The starting design is a 78-residue minibinder that lies across its target with three helices and their neighbouring loops. The target is a bacterial protein, or one domain of it, from the group of mannosyltransferase OCH1 and related enzymes.

Target: MIPKIIHYCWFGRSPLSELTKQCIASWEKYCPEYKIIRWDENNVDLNSCSFVRQAYKEKKWAFVSDYVRLKVVNEYGGIYLDTDVELIKPLDDLLIYPAYIGL

Starting design: QSSFSALPLFPEGVQRVSEETAREYVRGPIASWEDYFRRFRSKLKAWLAKTSDPEIRRDIEAMIAFIDEQLKIIAALQ

The two are predicted to dock like this:
Amino acid sequence: MIPKIIHYCWFGRSPLSELTKQCIASWEKYCPEYKIIRWDENNVDLNSCSFVRQAYKEKKWAFVSDYVRLKVVNEYGGIYLDTDVELIKPLDDLLIYPAYIGL
Amino acid sequence: QSSFSALPLFPEGVQRVSEETAREYVRGPIASWEDYFRRFRSKLKAWLAKTSDPEIRRDIEAMIAFIDEQLKIIAALQ
């Protein structure tokens, strides 16, 4: 069974864009029982391997996010949503379909 | 971190979701799992070609190997 966790990434220490805020609000609206976890510089060890340290140093936010996405889904389960993906209906019917939506 | 597990990323009983079905739930860009993994692998290979650092190369190679294993698992789904 897929855990009720939604993961997303936001690296670069910039404020969330208005689109991102709108998308996260839709996740809270349609998936109120899901734990939404933001992964950023405050909870990811960016020195954990040479690749991610170098990617962050070079400001390659997409590489950092791709690494963290695979790591956290592999370790914790749940789903990963890109910050430009808006939900329009609850995900409960998809719990047996671990879809990667967005990019 | 080169500690990616050999375990499948996807739980037992997982099935494909069609683009039509996904559109019932989301707005915004969507991509199949295969498309996502192929694009990420392509970016990793491009970086591998540009770096000589053995620790970075090892990390990239481990990620490519993990991605290749996931693509084999996805190809076996109905």
């Amino acid at each position: 069974m897929i855990p009720k966790i939604i993961h997303y990434c936001w690296f670069g220490r910039s404020p969330l864009s208005e689109l991102t805020k709108q998308c996260i609000a839709s996740w809270e609206k349609y998936c109120p029982e899901y734990k939404i976890i933001r992964w950023d510089e405050n909870n990811v060890d960016l020195n954990s391997c040479s690749f991610v340290r170098q990617a962050y140093k070079e400001k390659k936010w997409a590489f950092v996010s791709d690494y963290v996405r695979l790591k956290v889904v592999n370790e914790y389960g749940g789903i990963y949503l890109d910050t430009d993906v808006e939900l329009i209906k609850p995900l409960d019917d998809l719990l047996i379909y671990p879809a990667y939506i967005g990019l | 971190q080169s500690s990616f597990s050999a375990l499948p990323l996807f739980p037992e009983g997982v099935q494909r979701v069609s683009e039509e079905t996904a559109r019932e739930y989301v707005r915004g860009p969507i991509a199949s799992w295969e498309d996502y993994f192929r694009r990420f692998r392509s970016k990793l290979k491009a970086w591998l070609a540009k770096t000589s650092d053995p620790e970075i190369r090892r990390d990239i190679e481990a990620m490519i190997a993990f991605i290749d294993e996931q693509l084999k698992i996805i190809a076996a789904l109905q």

The binder's second and third helices cover a largely hydrophobic patch around target Phe51, Phe63 and Leu70. Binder Tyr25 and Arg27 pair their backbones with target Ile88 and Glu86, and the long opening loop reaches from target Tyr67 to Pro98.

Every structure and every effect on binding here is computed, not measured. Each mutant is made by swapping binder residues in the template, the best design so far.

Q: P29Y+Y36Q+R39F would impair recognition of the target. True?

A: True, predicted recognition is severely impaired. In the template, Pro29 rests on target Asp84, while Tyr36 in helix 2 hydrogen-bonds to target Asp66 and lies against Arg69 and Leu70. Binder Arg39 has no steady partner. Losing the ring at 36 may matter, but the mutant cannot be placed reliably, so there are no new contacts to compare.

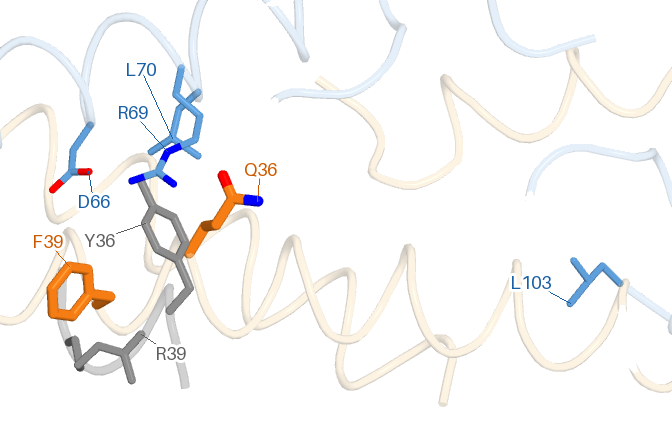
Y36Q and R39F near target Asp66, Arg69 and Leu70, with old side chains gray, new ones orange and target residues blue. Each close-up shows one of several predicted models, with close polar atoms joined by dashes; only those that persist from model to model count as bonds in the text.

Q: Imagine a binder differing from the template only by L9G+P11V+W33F. How would its affinity compare?

A: Predicted affinity is comparable, and the template stays. The loop swaps release target Val73, Asn74 and Pro98, while Phe33 keeps tryptophan's contact with target Tyr100. The binder shifts and its Phe10 takes over Val73, which may compensate.

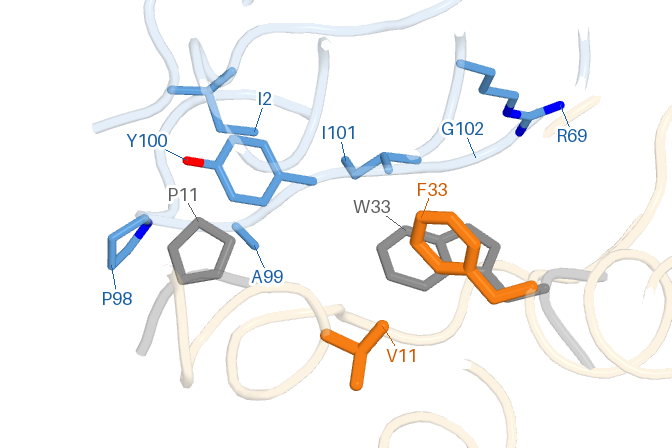
W33F and P11V beside target Pro98, Ala99 and Tyr100.

Q: Could you say whether K43L is favourable for binding?

A: It is predicted to be neutral, and is not kept. Leucine in helix 2 still touches target Phe63 but cannot make lysine's salt bridge to Asp66. Binder Arg39 picks up that bridge, perhaps making the charge at 43 dispensable.

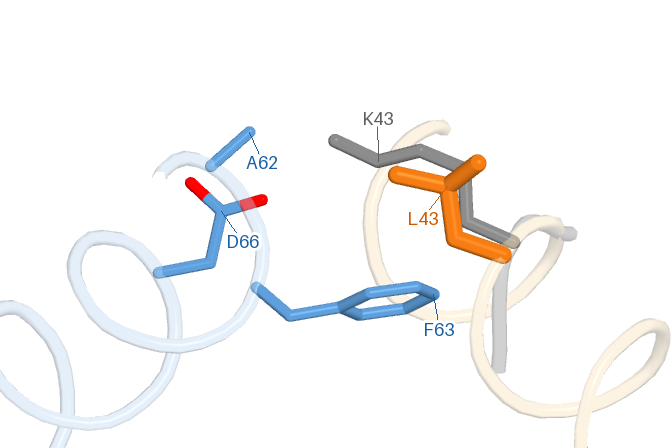
K43L beside target Ala62, Phe63 and Asp66.

Q: A31L+W33Y+F40W would impair recognition. True?

A: True, modelled recognition suffers. Binder Leu31 reaches target Leu103, but the ring at 33 moves from target Tyr100 to Ala99, and Trp40 trades target Phe63 for Tyr67. The opening loop also leaves target Tyr97 and Pro98. Tryptophan may be too bulky at 40, though its effect is not isolated.

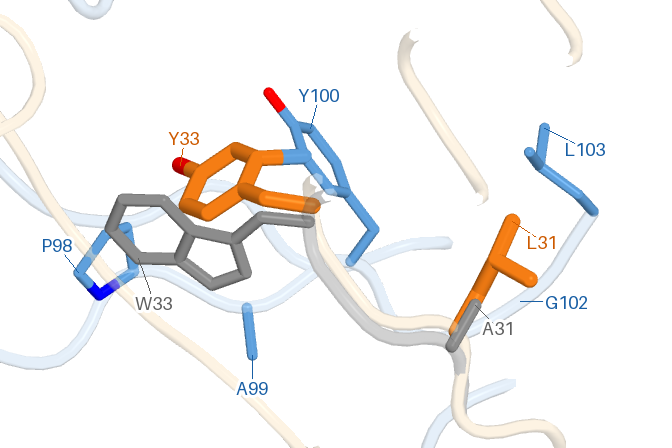
W33Y and A31L near target Ala99, Tyr100 and Leu103.

Q: Suppose the template carries V26I+F40S+D59H. Where does affinity go?

A: Far lower, by prediction. Serine in helix 2 gives up Phe40's packing against target Phe63 and Leu70. Histidine in helix 3 loses Asp59's hydrogen bonds to the backbone of target Ser50 and Phe51. Either loss seems costlier than the change at 26, where isoleucine keeps target Val85 and exchanges Ile101 for Leu103.

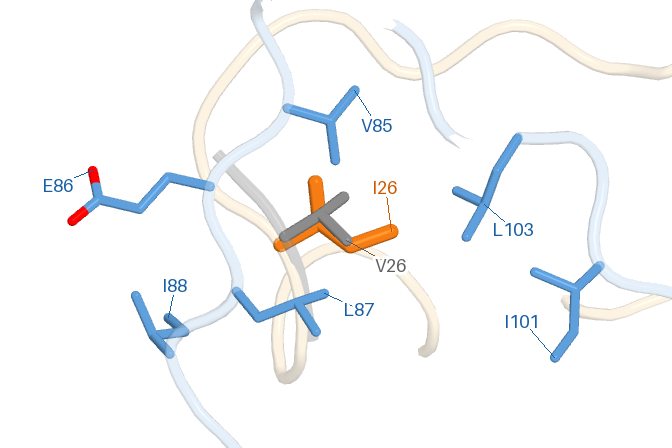
V26I among target Val85, Ile101 and Leu103.

Q: Is Y25L+R27K+F40W a favourable change?

A: No, it is computed to be unfavourable. Binder positions 25 and 27 keep their backbone hydrogen bonds, but Leu25 loses target Pro90, Asp93 and Leu94 while gaining Tyr97. Neighbouring Glu24 loses its salt bridge to target Lys89. Trp40 again abandons target Phe63, so the cost could lie in either region.

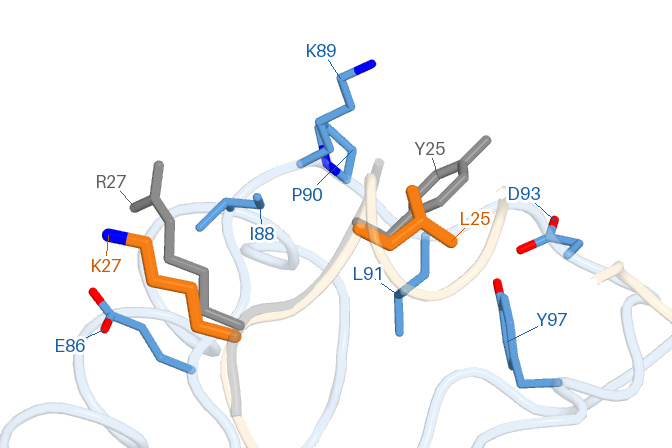
Y25L and R27K along target Glu86, Ile88, Lys89 and Leu91.

Q: F4W+A31K+F37W would weaken recognition. True or false?

A: False; predicted recognition holds steady, and the template stands. Trp4 meets the same target residues as phenylalanine: Tyr67, Leu70 and Lys71. Lys31 forms a salt bridge with target Asp82, whereas Trp37 only grazes target Leu70, on which Phe37 rests. Gain and loss may cancel.

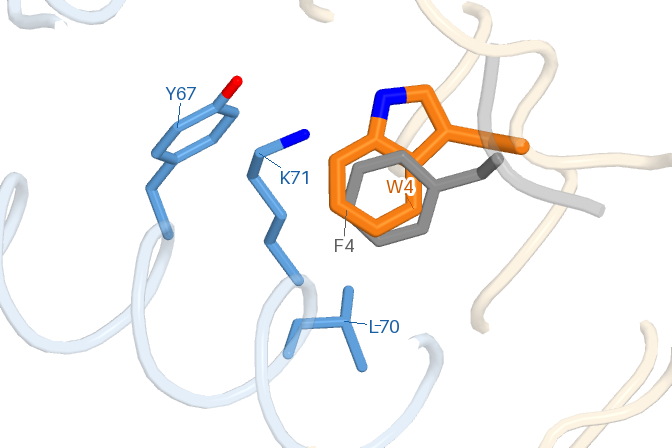
F4W against target Tyr67, Leu70 and Lys71.

Q: Picture the template with R16V+Y25E+R27T. How does affinity compare?

A: Expected affinity is much lower, and the binder sits differently. Val16 finds target Leu87, but binder positions 25 and 27 lose all steady contact, including backbone pairing with target Ile88 and Glu86. Since Leu25 and Lys27 preserve that pairing, it may need support from nonpolar side-chain packing.

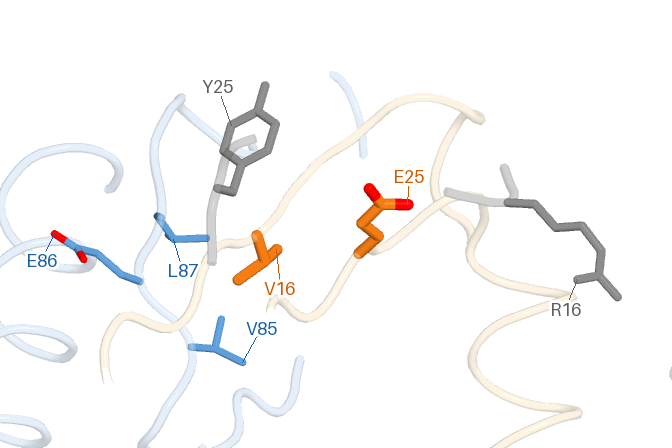
Y25E and R16V near target Val85, Glu86 and Leu87, with the old binder laid onto the new pose.

Q: Would you call K43E favourable for binding?

A: Neither favourable nor harmful in the prediction, so it is set aside. Glutamate still leans on target Phe63, although it brings a like charge close to Asp66. As with leucine, binder Arg39 bridges to Asp66, possibly offsetting the repulsion.

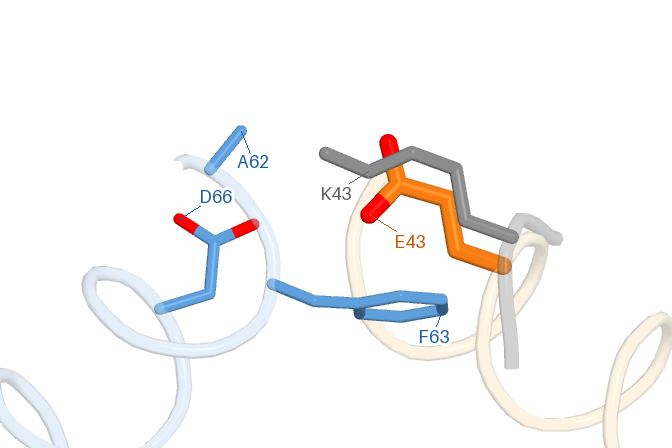
K43E beside target Phe63 and Asp66.

Q: Q1S would impair recognition. True?

A: Not true; computed recognition stays level, and the template is unchanged. Glutamine at the binder's tip has no steady partner and serine merely brushes target Cys49, so little seems to be at stake.

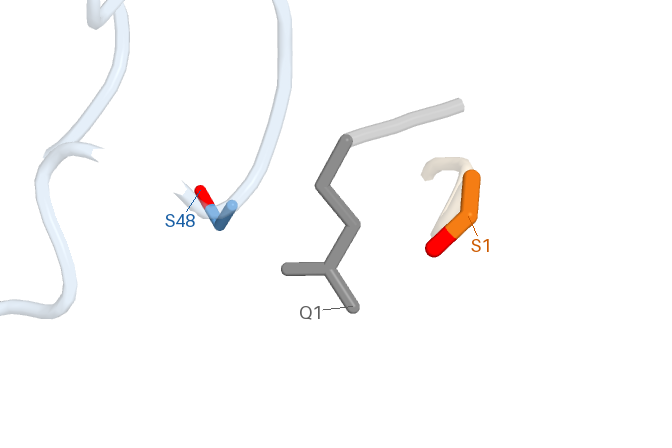
Q1S near target Ser48, with the old binder overlaid on the new pose.

Q: Imagine changing only F10L+F40K+L44E. What happens to affinity?

A: Predicted affinity falls sharply. Lys40 gains a salt bridge to target Asp66 but loses Phe63 and Leu70. Glu44 puts a charge against target Phe51 and Phe63, where leucine was, while binder position 10 remains marginal. A salt bridge probably cannot repay the cost of putting charges on this hydrophobic face.

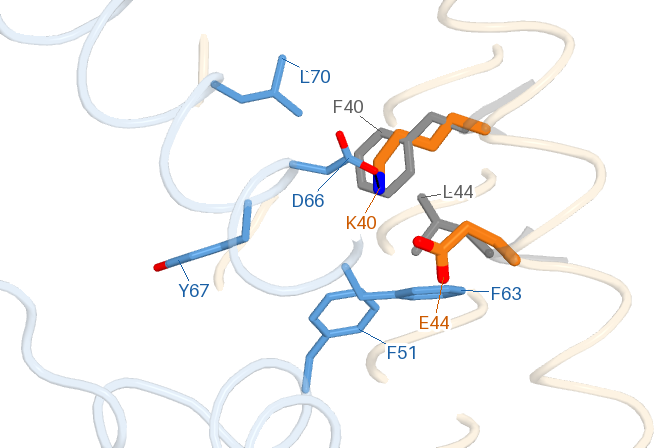
F40K and L44E facing target Phe51, Phe63, Asp66 and Leu70.

Q: May I ask whether M63I is favourable for binding?

A: Yes, it is predicted to be favourable, and this mutant becomes the template. Isoleucine in helix 3 keeps methionine's contact with target Phe51 and adds Tyr67, while binder Phe40 moves from target Leu70 to Tyr67. Similar contacts appear in neutral mutants, so they are not the whole explanation. The stiffer, branched side chain may fit the aromatic rings more snugly.

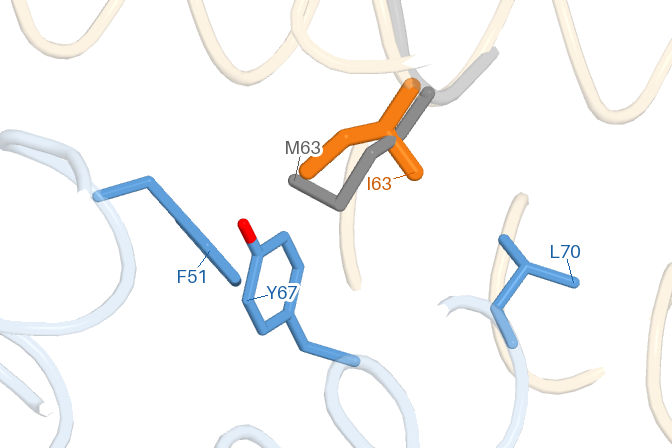
M63I with target Phe51, Tyr67 and Leu70.

Q: F10A+R16E+E55A would impair recognition. True?

A: Not true; predicted recognition is about the same, and the swaps are dropped. Ala10 gives up the contact Phe10 now makes with target Tyr100, Ala55 loses a hydrogen bond to target Ser50, and position 16 only skims the target either way. These contacts appear peripheral.

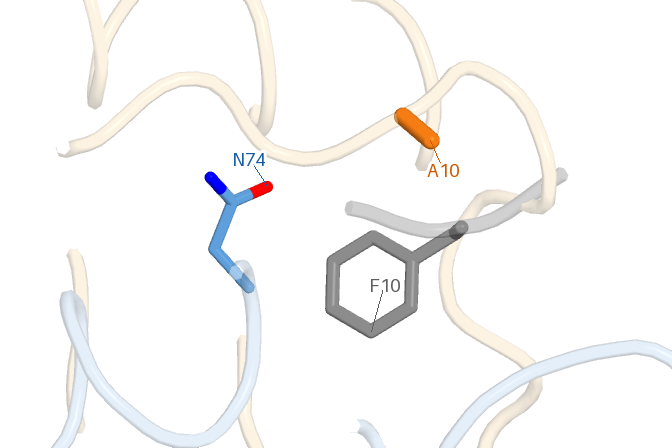
F10A near target Asn74, with the old binder overlaid on the new pose.

Q: Consider a version with F10I+I56L+D59L. How would its affinity compare?

A: Modelled affinity is far lower. Ile10 keeps target Tyr100, and Leu56 trades target Ser50 for Phe51. Leu59 touches Ser50 and Phe51 but cannot hydrogen-bond to their backbone. Aspartate suits the exposed amides at the start of a target helix, and both mutants lacking it fare badly, although each carries other swaps.

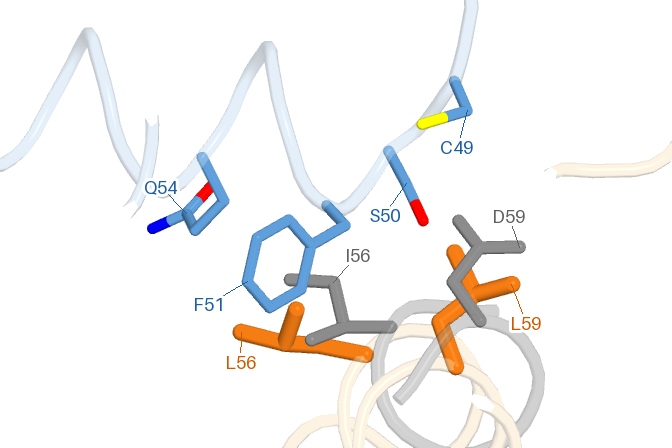
D59L and I56L beside target Cys49, Ser50, Phe51 and Gln54.

Q: Could you say whether S2A+A31E+E55D helps binding?

A: Yes, predicted binding improves, and all three swaps enter the template. Ala2 settles on target Cys49, where serine had no steady contact. Glu31 reaches from its loop to form a salt bridge with target Arg69, despite nearby Asp82, while the shorter Asp55 loses the hydrogen bond to target Ser50. Binder Gln1 and Val17 also gain backbone pairing with target Ser48 and Ile101, so no single swap can claim the credit.

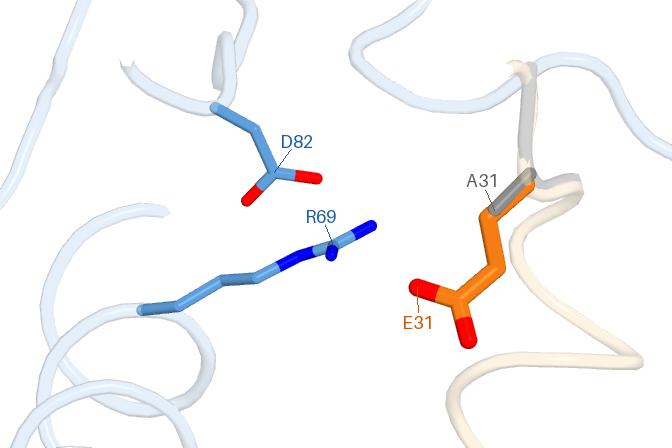
A31E with target Arg69 and Asp82.

Q: L9Y+I60A+F66M would weaken recognition. True?

A: True, recognition is expected to weaken. Tyr9 loses leucine's hold on target Val73 and Asn74. In helix 3, Ala60 no longer reaches target Phe51, and Met66 keeps target Leu70 but not Asn74. Hydrogen bonds from the opening loop to target Ser48, Lys71 and Asn74 also vanish, suggesting a wider loosening.

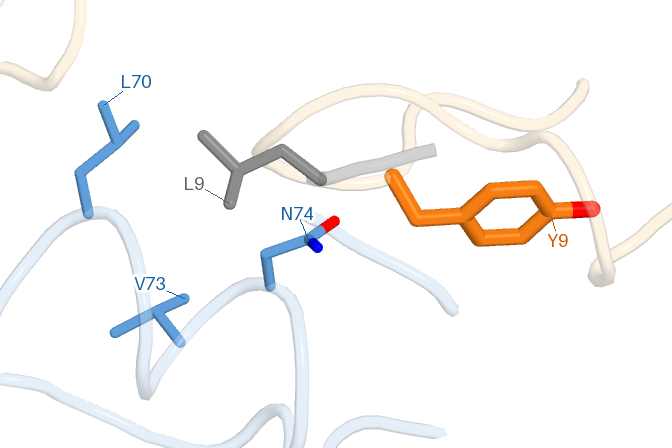
L9Y near target Leu70, Val73 and Asn74.

Q: Imagine the template with V14S+Q15K+V17I. How does affinity compare?

A: Predicted affinity is higher, and this becomes the template. Where Gln15 hardly reached the target, Lys15 lies against target Tyr97 and Tyr100 and pairs its backbone with Ala99 and Ile101. Ser14 moves from target Ile101 to Ala99. Ile17 keeps target Tyr100 and adds Gly102 and Leu103, giving up Leu94 and valine's backbone bond. The loop seems to slide into a better register, probably a joint effect.

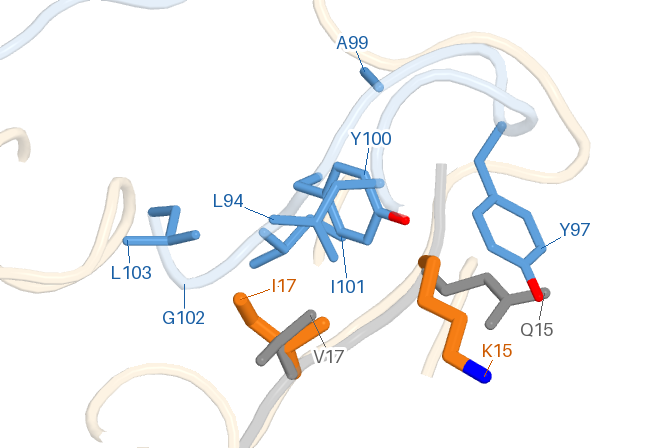
V17I and Q15K along target Tyr97, Ala99, Tyr100, Ile101 and Leu103.

Q: Is Q1N+K15Y+R39H favourable for binding?

A: It is neutral by prediction, and is not adopted. Tyr15 reproduces lysine's packing and backbone bonds, suggesting that the charge there is unnecessary. Asn1 loses backbone pairing with target Ser48, and His39 loses arginine's salt bridge to target Asp66 but also removes a like charge near target Arg69.

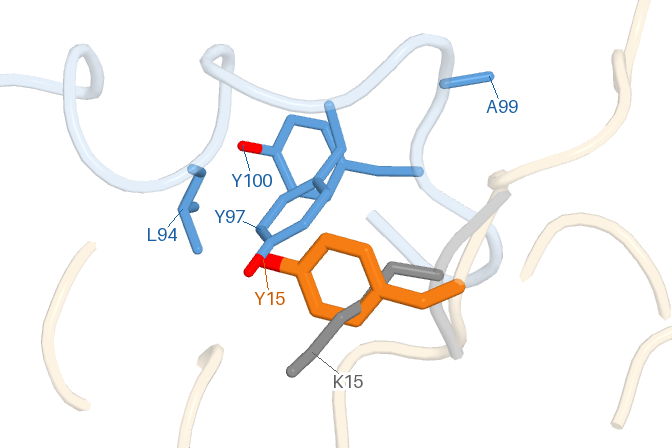
K15Y beside target Tyr97, Ala99 and Tyr100.

The best design therefore carries S2A+V14S+Q15K+V17I+A31E+E55D+M63I, and is predicted to bind far better than the start.

Final design: QASFSALPLFPEGSKRISEETAREYVRGPIESWEDYFRRFRSKLKAWLAKTSDPDIRRDIEAIIAFIDEQLKIIAALQ

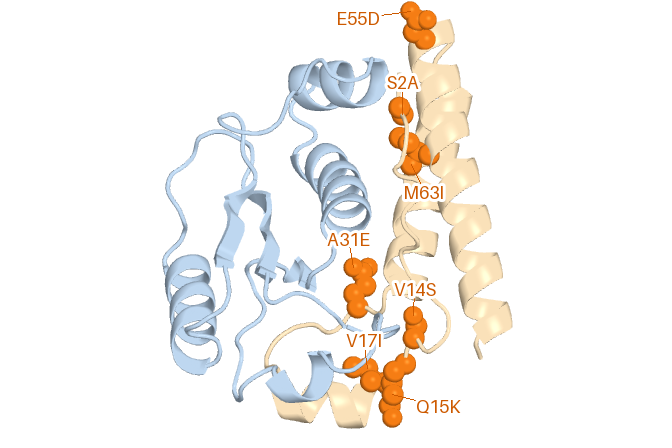
The final complex, with the target pale blue, the binder pale orange and side chains that differ from the start as orange spheres.

What does this target want from a binder? The predictions favour hydrophobic cover for target Phe51, Phe63 and Tyr67, supplied by binder Phe40, Leu44, Trp47, Ile60 and Ile63. Only Ile63 shows its benefit as a lone swap. Beside that core, they favour Asp59 to accept hydrogen bonds from the target backbone, and Tyr36 against target Asp66 and Arg69.

Along the target's loops, they favour backbone pairing supported by side-chain packing: an aromatic Tyr25 with Arg27 nearby, and lysine or tyrosine at binder position 15, flanked by Ser14 and Ile17. An acidic residue at binder position 31, facing target Arg69, also accompanies a gain, while binder positions 43 and 55 tolerate variety.

The changes to avoid are inferred from combined swaps: putting small, charged or bulkier side chains at binder position 40, charging position 44, shrinking position 60, and removing Asp59 or the tyrosines at 25 and 36.